Designing a minibinder against a MoaF-like protein

The target is a MoaF-like domain-containing protein from Pseudonocardiaceae.

Target sequence: MAAQLVGKTFAADLGPLQVRCTYESATRMTFVVTSGAGMTADGHTETVDVEIVEIRPQVYLVSWQEADGATVVHVEDLAASTLQSIVTLDGRLHRLTGTIKEI

Starting binder: MDREVEEFLRRAERFIDEYGKANPEAKRELRRQIRGFRRFMRERGFSSENMPTGVELYLTRLGREMREHLGLDADPELRKLKERILRRYR

This is the structural model for those sequences.
Amino acid sequence: MAAQLVGKTFAADLGPLQVRCTYESATRMTFVVTSGAGMTADGHTETVDVEIVEIRPQVYLVSWQEADGATVVHVEDLAASTLQSIVTLDGRLHRLTGTIKEI
Amino acid sequence: MDREVEEFLRRAERFIDEYGKANPEAKRELRRQIRGFRRFMRERGFSSENMPTGVELYLTRLGREMREHLGLDADPELRKLKERILRRYR
């Protein structure tokens, strides 16, 4: 199940977007933008309701809605330390790839 | 910086100055965002695999902010320029 994420904090590096994600429970996550490319204030913090699906051991599909209307889907591969991120906002889908690691 | 992105930012600044007179707080915030983006682009360049996508995200969010605070919907030419940039950056 999602036990590998709960109670832990991860650093996600997507290049122009860098975030720290803390999984407070199997349904709640708080993220802090640590680098937002001038668009999102560094330090911006939001707590979201997440859905976590274990695709296979150490690989998680995580999805949530943000207050600004963005829909976010992550595929977090903890074994490979890789992250695929899909952000849909204002009718447009954006795909970012990067790394994720526990800190 | 990509020439068309810089042109968009300059047009956006002119639009913000003209239509932001009645909302100086929104004007200041939007100009601050543009300054931050210019600094980010100067420092990071386009070497990251995700940089074209990051520019797309930025332009989308900026357009939304301008629409919501300044009525950008009344400037279809700025919207067309944004869409041209987004097609090119893919």

Every structure and binding outcome here is a computed prediction, and none has been measured.

1. Problem: Could Leu57→Phe and Tyr58→Gln, in helix 3 of a starting binder with no reliable placement, cost it some grip? Solution: Yes, the predicted grip loosens, so the start remains the baseline. Placement stays uncertain, leaving no contacts to explain why.

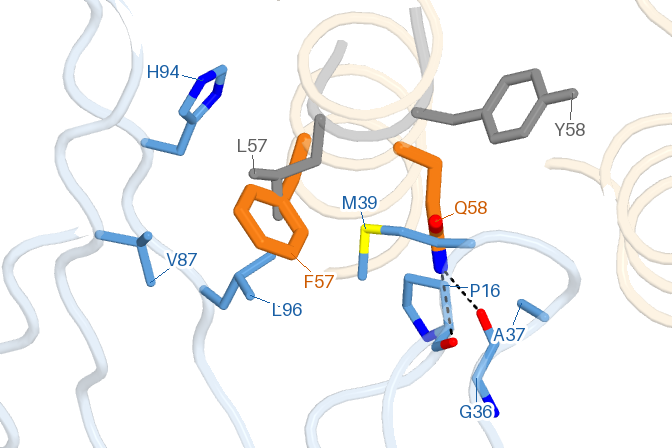
Leu57→Phe and Tyr58→Gln with target Met39, Val87 and His94 (old side chains gray, new ones orange, target residues blue). The close-ups each come from a single predicted structure, whose polar contacts are dashed; only those that persist from model to model count as bonds in the text.

2. Problem: Does Tyr58→Phe alone strengthen the binder's hold? Solution: No, predicted binding gets weaker. The design still has no dependable position on the target, so the missing hydroxyl's role is unclear.

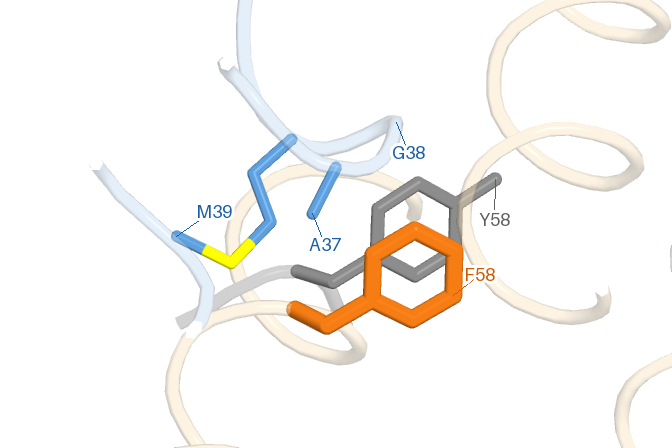
Tyr58→Phe with target Ala37, Gly38 and Met39.

3. Problem: Does Glu56→Ala, also in helix 3, represent an improvement in binding? Solution: Yes, a predicted improvement, and it becomes the baseline. The binder now adopts a defined position, with Ala56 grazing target His94. So slight a contact suggests that the benefit comes from removing glutamate's charge or bulk.

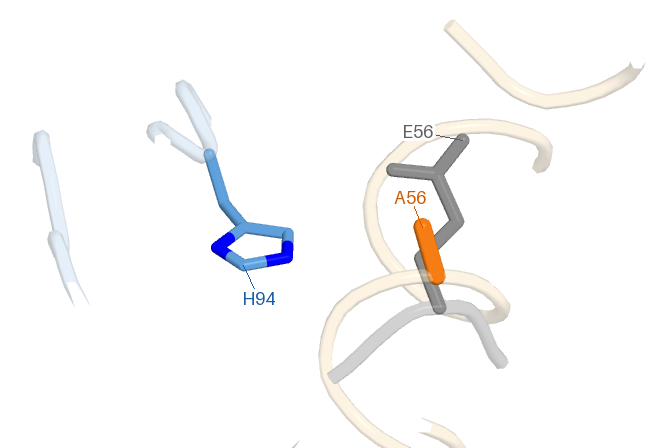
Glu56→Ala with target His94.

4. Problem: The binder's loop residue Glu49 rests against target Thr97 and hydrogen-bonds to it. True or false: Glu49→Asp changes binding very little. Solution: False; predicted binding deteriorates. Placement becomes uncertain, perhaps because aspartate, though equally charged, is too short to reach Thr97.

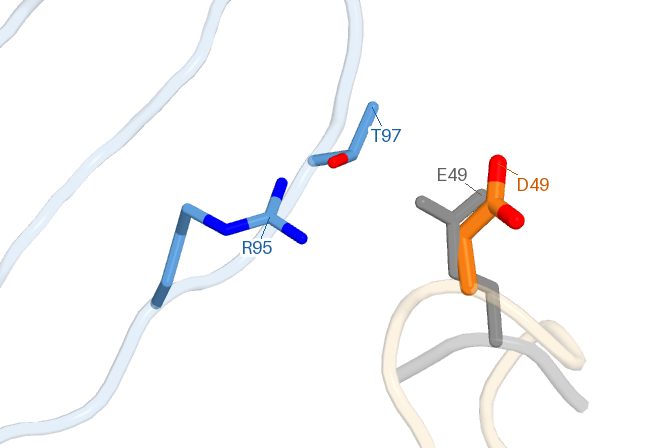
Glu49→Asp with target Arg95 and Thr97.

5. Problem: Binder Leu57 nestles against target Met39, Val87 and His94. What would you expect from Leu57→Ile? Solution: Expect weaker binding. The design no longer docks reliably. Isoleucine branches closer to the backbone, which may suit both the helix and this patch less well.

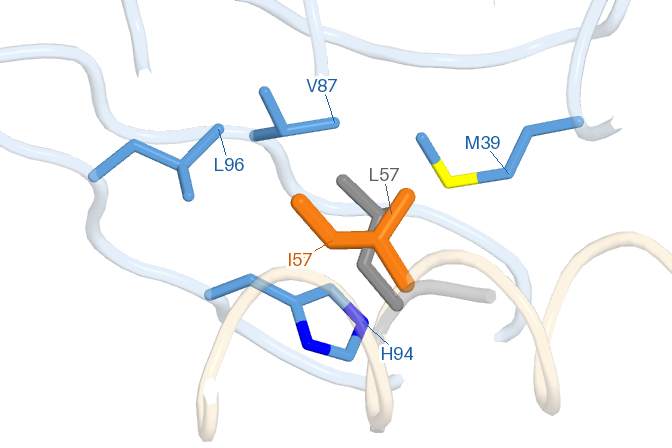
Leu57→Ile with target Met39, Val87, His94 and Leu96.

6. Problem: Binder Phe37 in helix 2 brushes target Ala37 and Gly38, loop residue Phe46 lies on target Pro16, and Ala56 grazes target His94. Predict the effect of Phe37→His, Phe46→Arg and Ala56→Ser on complex formation. Solution: It is predicted to be disfavoured, and no clear placement survives. Putting a charge against nonpolar Pro16 may hurt, but all three replacements add polarity and none is isolated.

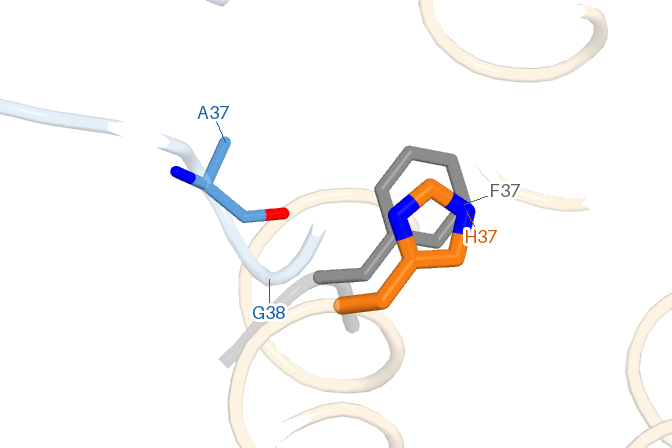
Phe37→His with target Ala37 and Gly38.

7. Problem: Could Leu57→Val cost grip where the leucine meets target Met39, Val87 and His94? Solution: Yes, the predicted grip loosens greatly, and docking becomes unreliable. Valine branches early, like isoleucine, and is shorter, so it probably underfills this patch.

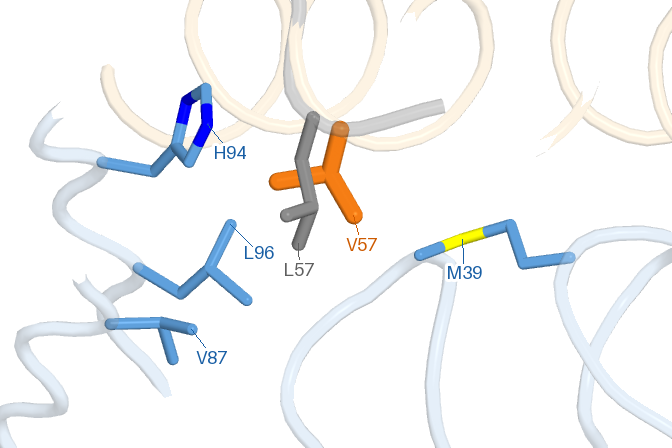
Leu57→Val with target Met39, Val87, His94 and Leu96.

8. Problem: Binder Phe40 in helix 2 touches target Pro16 and Ala37. Arg64 in helix 3 hydrogen-bonds to target Asp68's backbone and touches Leu89, while Leu86 in helix 4 contacts target Arg92. Do Phe40→Tyr, Arg64→Gln and Leu86→Phe represent an improvement? Solution: No, a large predicted regression. The binder loses its defined position, and with three sites altered the cause is unresolved.

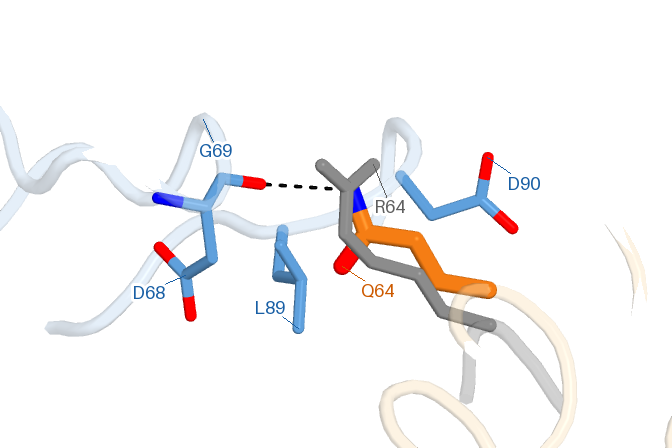
Arg64→Gln with target Asp68, Gly69, Leu89 and Asp90.

9. Problem: Binder Tyr58 and Arg61 touch target Met39, Arg61 forms a salt bridge with target Asp68, and Arg64 bonds to that aspartate's backbone. True or false: Tyr58→Asn, Arg61→Val and Arg64→Ser change binding very little. Solution: False; predicted binding deteriorates sharply. Placement is uncertain, plausibly because short, neutral side chains cannot replace the arginines around Asp68, though Asn58 may contribute.

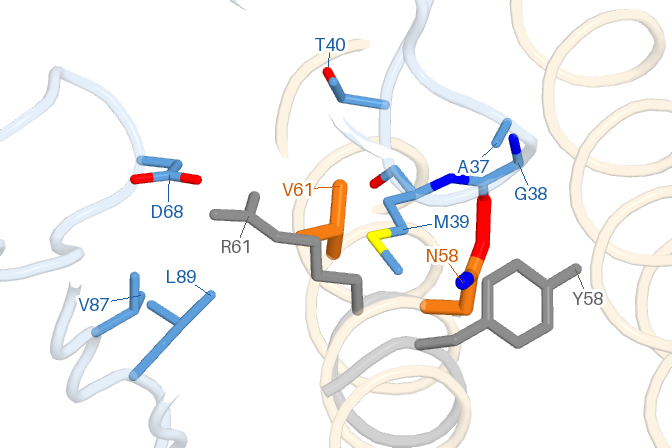
Arg61→Val and Tyr58→Asn with target Met39, Asp68 and Leu89.

10. Problem: Binder Leu57 touches target Met39, Val87 and His94, Arg64 engages target Asp68, and Arg67 in helix 3 pairs with target Asp90. What would you expect from Leu57→Met, Arg64→Met and Arg67→Glu? Solution: Expect roughly unchanged binding; the baseline stays. Met57 meets target Val87, His94 and Leu96, and Met64 meets target Leu89 and Asp90. The Asp90 salt bridge and some neighbouring packing vanish, but binder Glu83 pairs with target Arg92. That bridge and the flexible methionines may offset the losses.

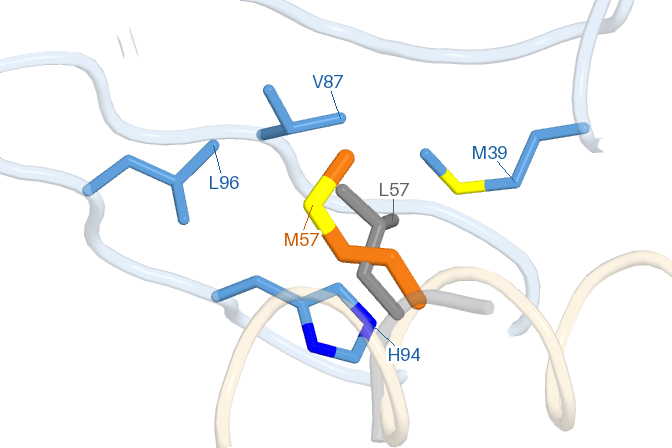
Leu57→Met with target Met39, Val87, His94 and Leu96.

11. Problem: Binder Tyr58 leans on target Met39. Predict the effect of Tyr58→Val on complex formation. Solution: It is predicted to be essentially unaffected, so the baseline keeps tyrosine. Val58 still touches Met39, which binder Phe37 and Leu62 now reach as Arg61 loses its packing there. A ring at 58 seems dispensable.

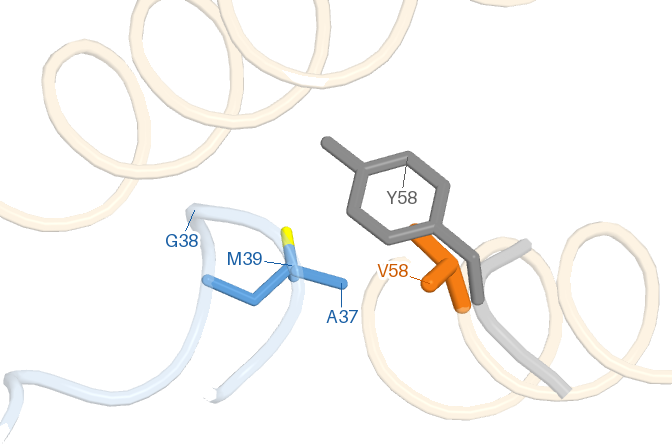
Tyr58→Val with target Ala37, Gly38 and Met39.

12. Problem: Binder Gly54 in helix 3 only skims target Leu96. Could Gly54→Phe cost some grip? Solution: No, the predicted grip tightens greatly, making this the baseline. Phe54 settles against target Pro16, Ala37 and Met39, probably filling a nonpolar space that glycine leaves empty. Binder Glu83 also gains a salt bridge to target Arg92, while Thr53 leaves target Arg95.

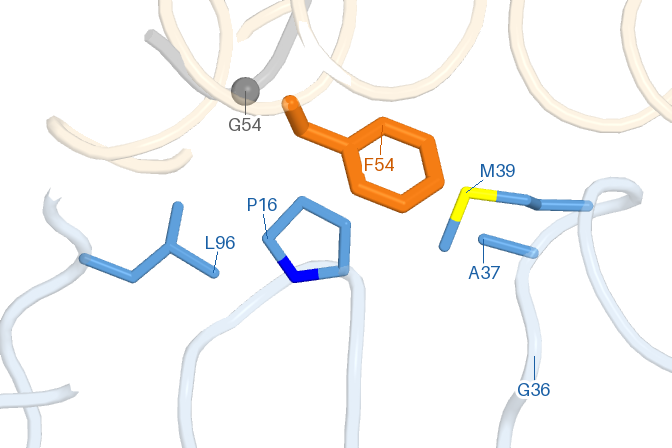
Gly54→Phe with target Pro16, Ala37, Met39 and Leu96.

13. Problem: Binder Asn50 in helix 3 hydrogen-bonds to the backbones of target Leu14 and Thr97, and Tyr58 touches target Met39. Do Asn50→Asp and Tyr58→Leu strengthen the hold? Solution: No, predicted binding gets much weaker, with no trustworthy placement. Aspartate lacks asparagine's side-chain hydrogen-bond donor, making it the likelier cause given the earlier tolerance for Val58, but neither replacement is tested alone.

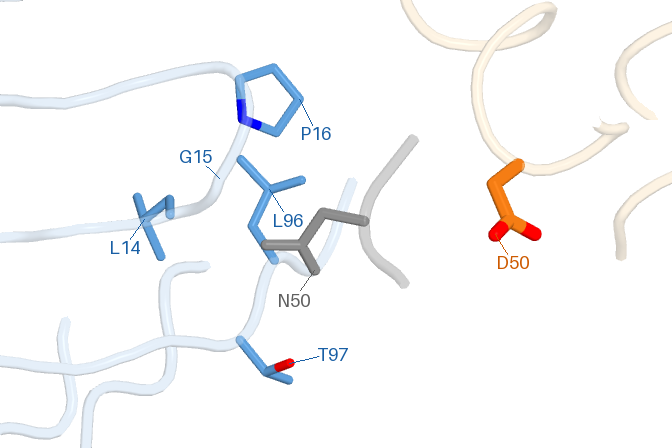
Asn50→Asp, overlaid on the baseline's pose, with target Leu14, Leu96 and Thr97.

14. Problem: Binder Tyr58 touches target Met39 and Leu86 touches target Arg92, while Arg87 in helix 4 has no regular target partner. Do Tyr58→Phe, Leu86→Ile and Arg87→Glu represent an improvement? Solution: Yes, a predicted improvement, and all three enter the baseline. Their partners are unchanged and binder Thr60 loses target Leu89, so contacts do not explain the gain. Phe58 alone fares worse in the starting binder, suggesting that context matters.

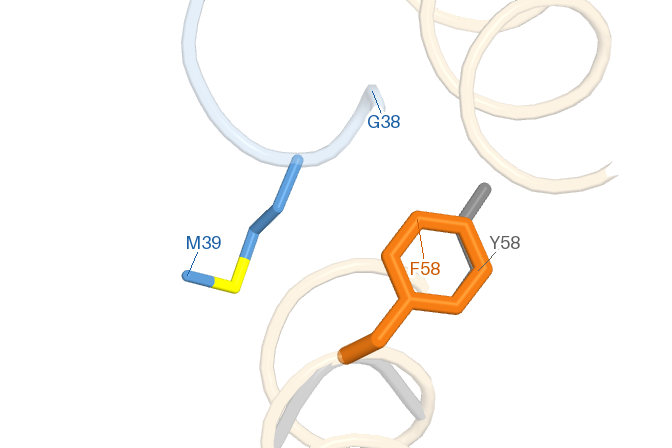
Tyr58→Phe with target Gly38 and Met39.

15. Problem: Binder Leu57 now touches target Met39 and His94, while Arg35 in helix 2 and Gly63 in helix 3 lack lasting target contacts. True or false: Arg35→Glu, Leu57→Phe and Gly63→Glu change binding very little. Solution: False; predicted binding deteriorates greatly. Glu35 stays unengaged, Phe57 adds target Val87 and Leu89, and Glu63 sits near the like charge of target Asp90. Repulsion or crowding by the ring may outweigh the added packing.

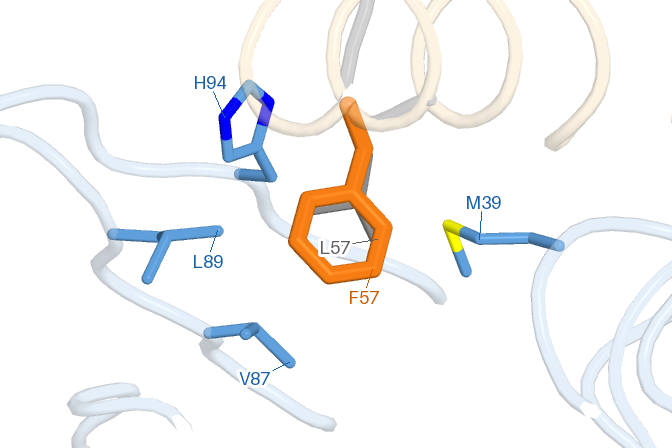
Leu57→Phe with target Met39, Val87, Leu89 and His94.

16. Problem: Binder Leu57 lies against target Met39 and His94, and Ile86 against target Arg92. What would you expect from Leu57→Gln and Ile86→Tyr? Solution: Expect much weaker binding. Both keep their partners, and Tyr86 adds target His94 and a hydrogen bond to Leu93's backbone. However, binder Arg61 loses hydrogen bonds to target Met39 and Thr40. That loss, or burying polar glutamine, may be responsible.

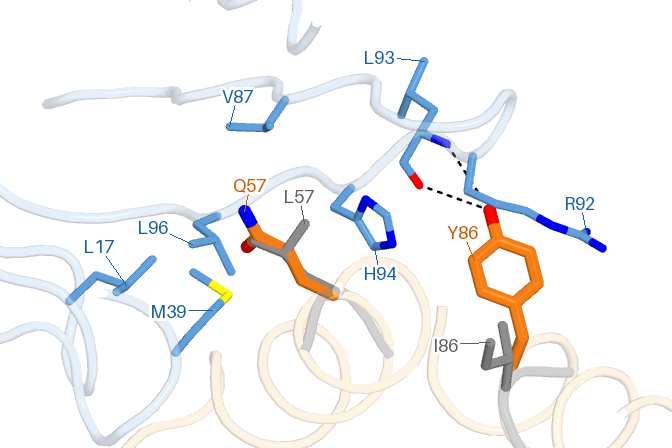
Leu57→Gln and Ile86→Tyr with target Met39, Arg92, Leu93 and His94.

17. Problem: Predict how Leu57→Thr, at the same contact with target Met39 and His94, affects complex formation. Solution: It is predicted to be strongly disfavoured, and docking becomes uncertain. Threonine probably shares valine's poor fit while bringing a hydroxyl to a largely nonpolar patch.

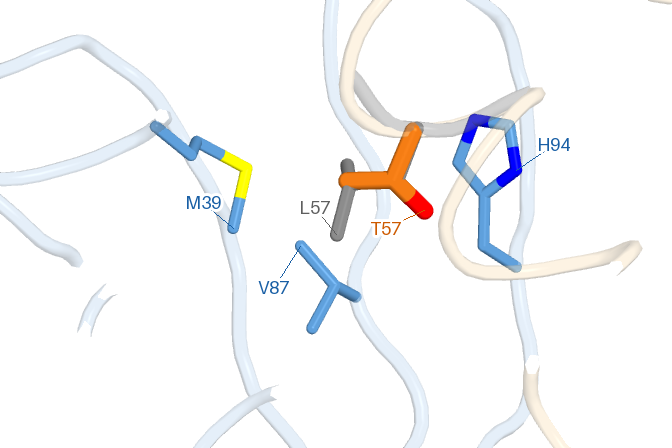
Leu57→Thr with target Met39, Val87 and His94.

18. Problem: Neither binder Phe15 in helix 1 nor its C-terminal Arg90 consistently touches the target. Could Phe15→Tyr and Arg90→Gln cost some grip? Solution: No, the predicted grip tightens, and both are kept. Tyr15 remains unengaged and Gln90 brushes target Arg92 and Leu93. Binder Leu57 regains target Val87, while Arg61 loses its bond to target Thr40. Removing a positive charge near Arg92 may help, though neither replacement is isolated.

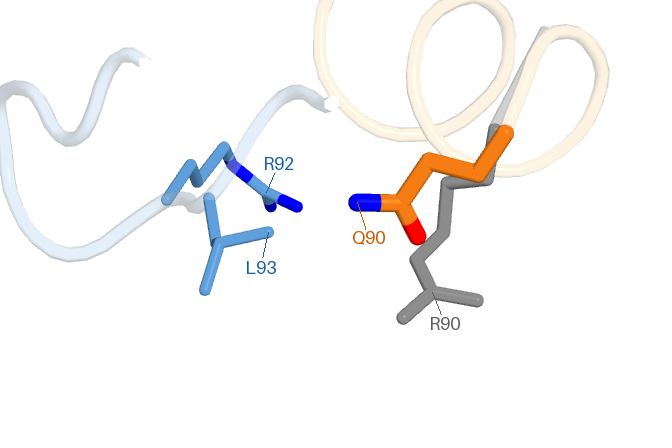
Arg90→Gln with target Arg92 and Leu93.

Design 18 is the best overall and is predicted to bind far better than the start. It carries Phe15→Tyr, Gly54→Phe, Glu56→Ala, Tyr58→Phe, Leu86→Ile, Arg87→Glu and Arg90→Gln.

Its sequence: MDREVEEFLRRAERYIDEYGKANPEAKRELRRQIRGFRRFMRERGFSSENMPTFVALFLTRLGREMREHLGLDADPELRKLKERIIERYQ

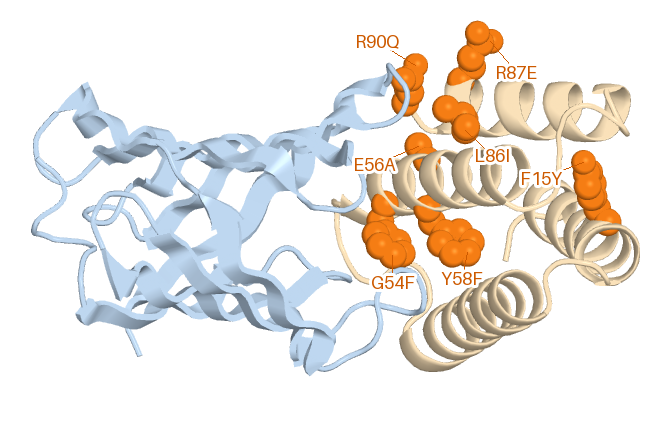
The whole final complex, with the target pale blue, the binder pale orange and side chains that differ from the start as orange spheres.

The predictions favour a nonpolar interface centred on binder helix 3: a large ring at 54 against target Pro16, Leu17, Ala37 and Met39, a small alanine at 56, and leucine at 57 against target Met39, Val87 and His94. Methionine at 57 appears tolerable in one combination, and position 58 can cover Met39 with or without a ring.

Around this core, they favour keeping binder Glu49 for its reach to target Thr97, the Asn50 amide for bonds to the target backbone, and Arg61 opposite target Asp68. Binder Arg64 and Arg67 engage target Asp68 and Asp90 but seem more replaceable, while Phe40 and Ile86 supply flanking nonpolar contacts.

The predictions argue against isoleucine, valine or threonine at 57, glutamate at 56 and a shorter acid at 49. Less certainly, because the evidence comes from combined replacements, they also discourage phenylalanine or glutamine at 57, aspartate at 50 and a negative charge at 63.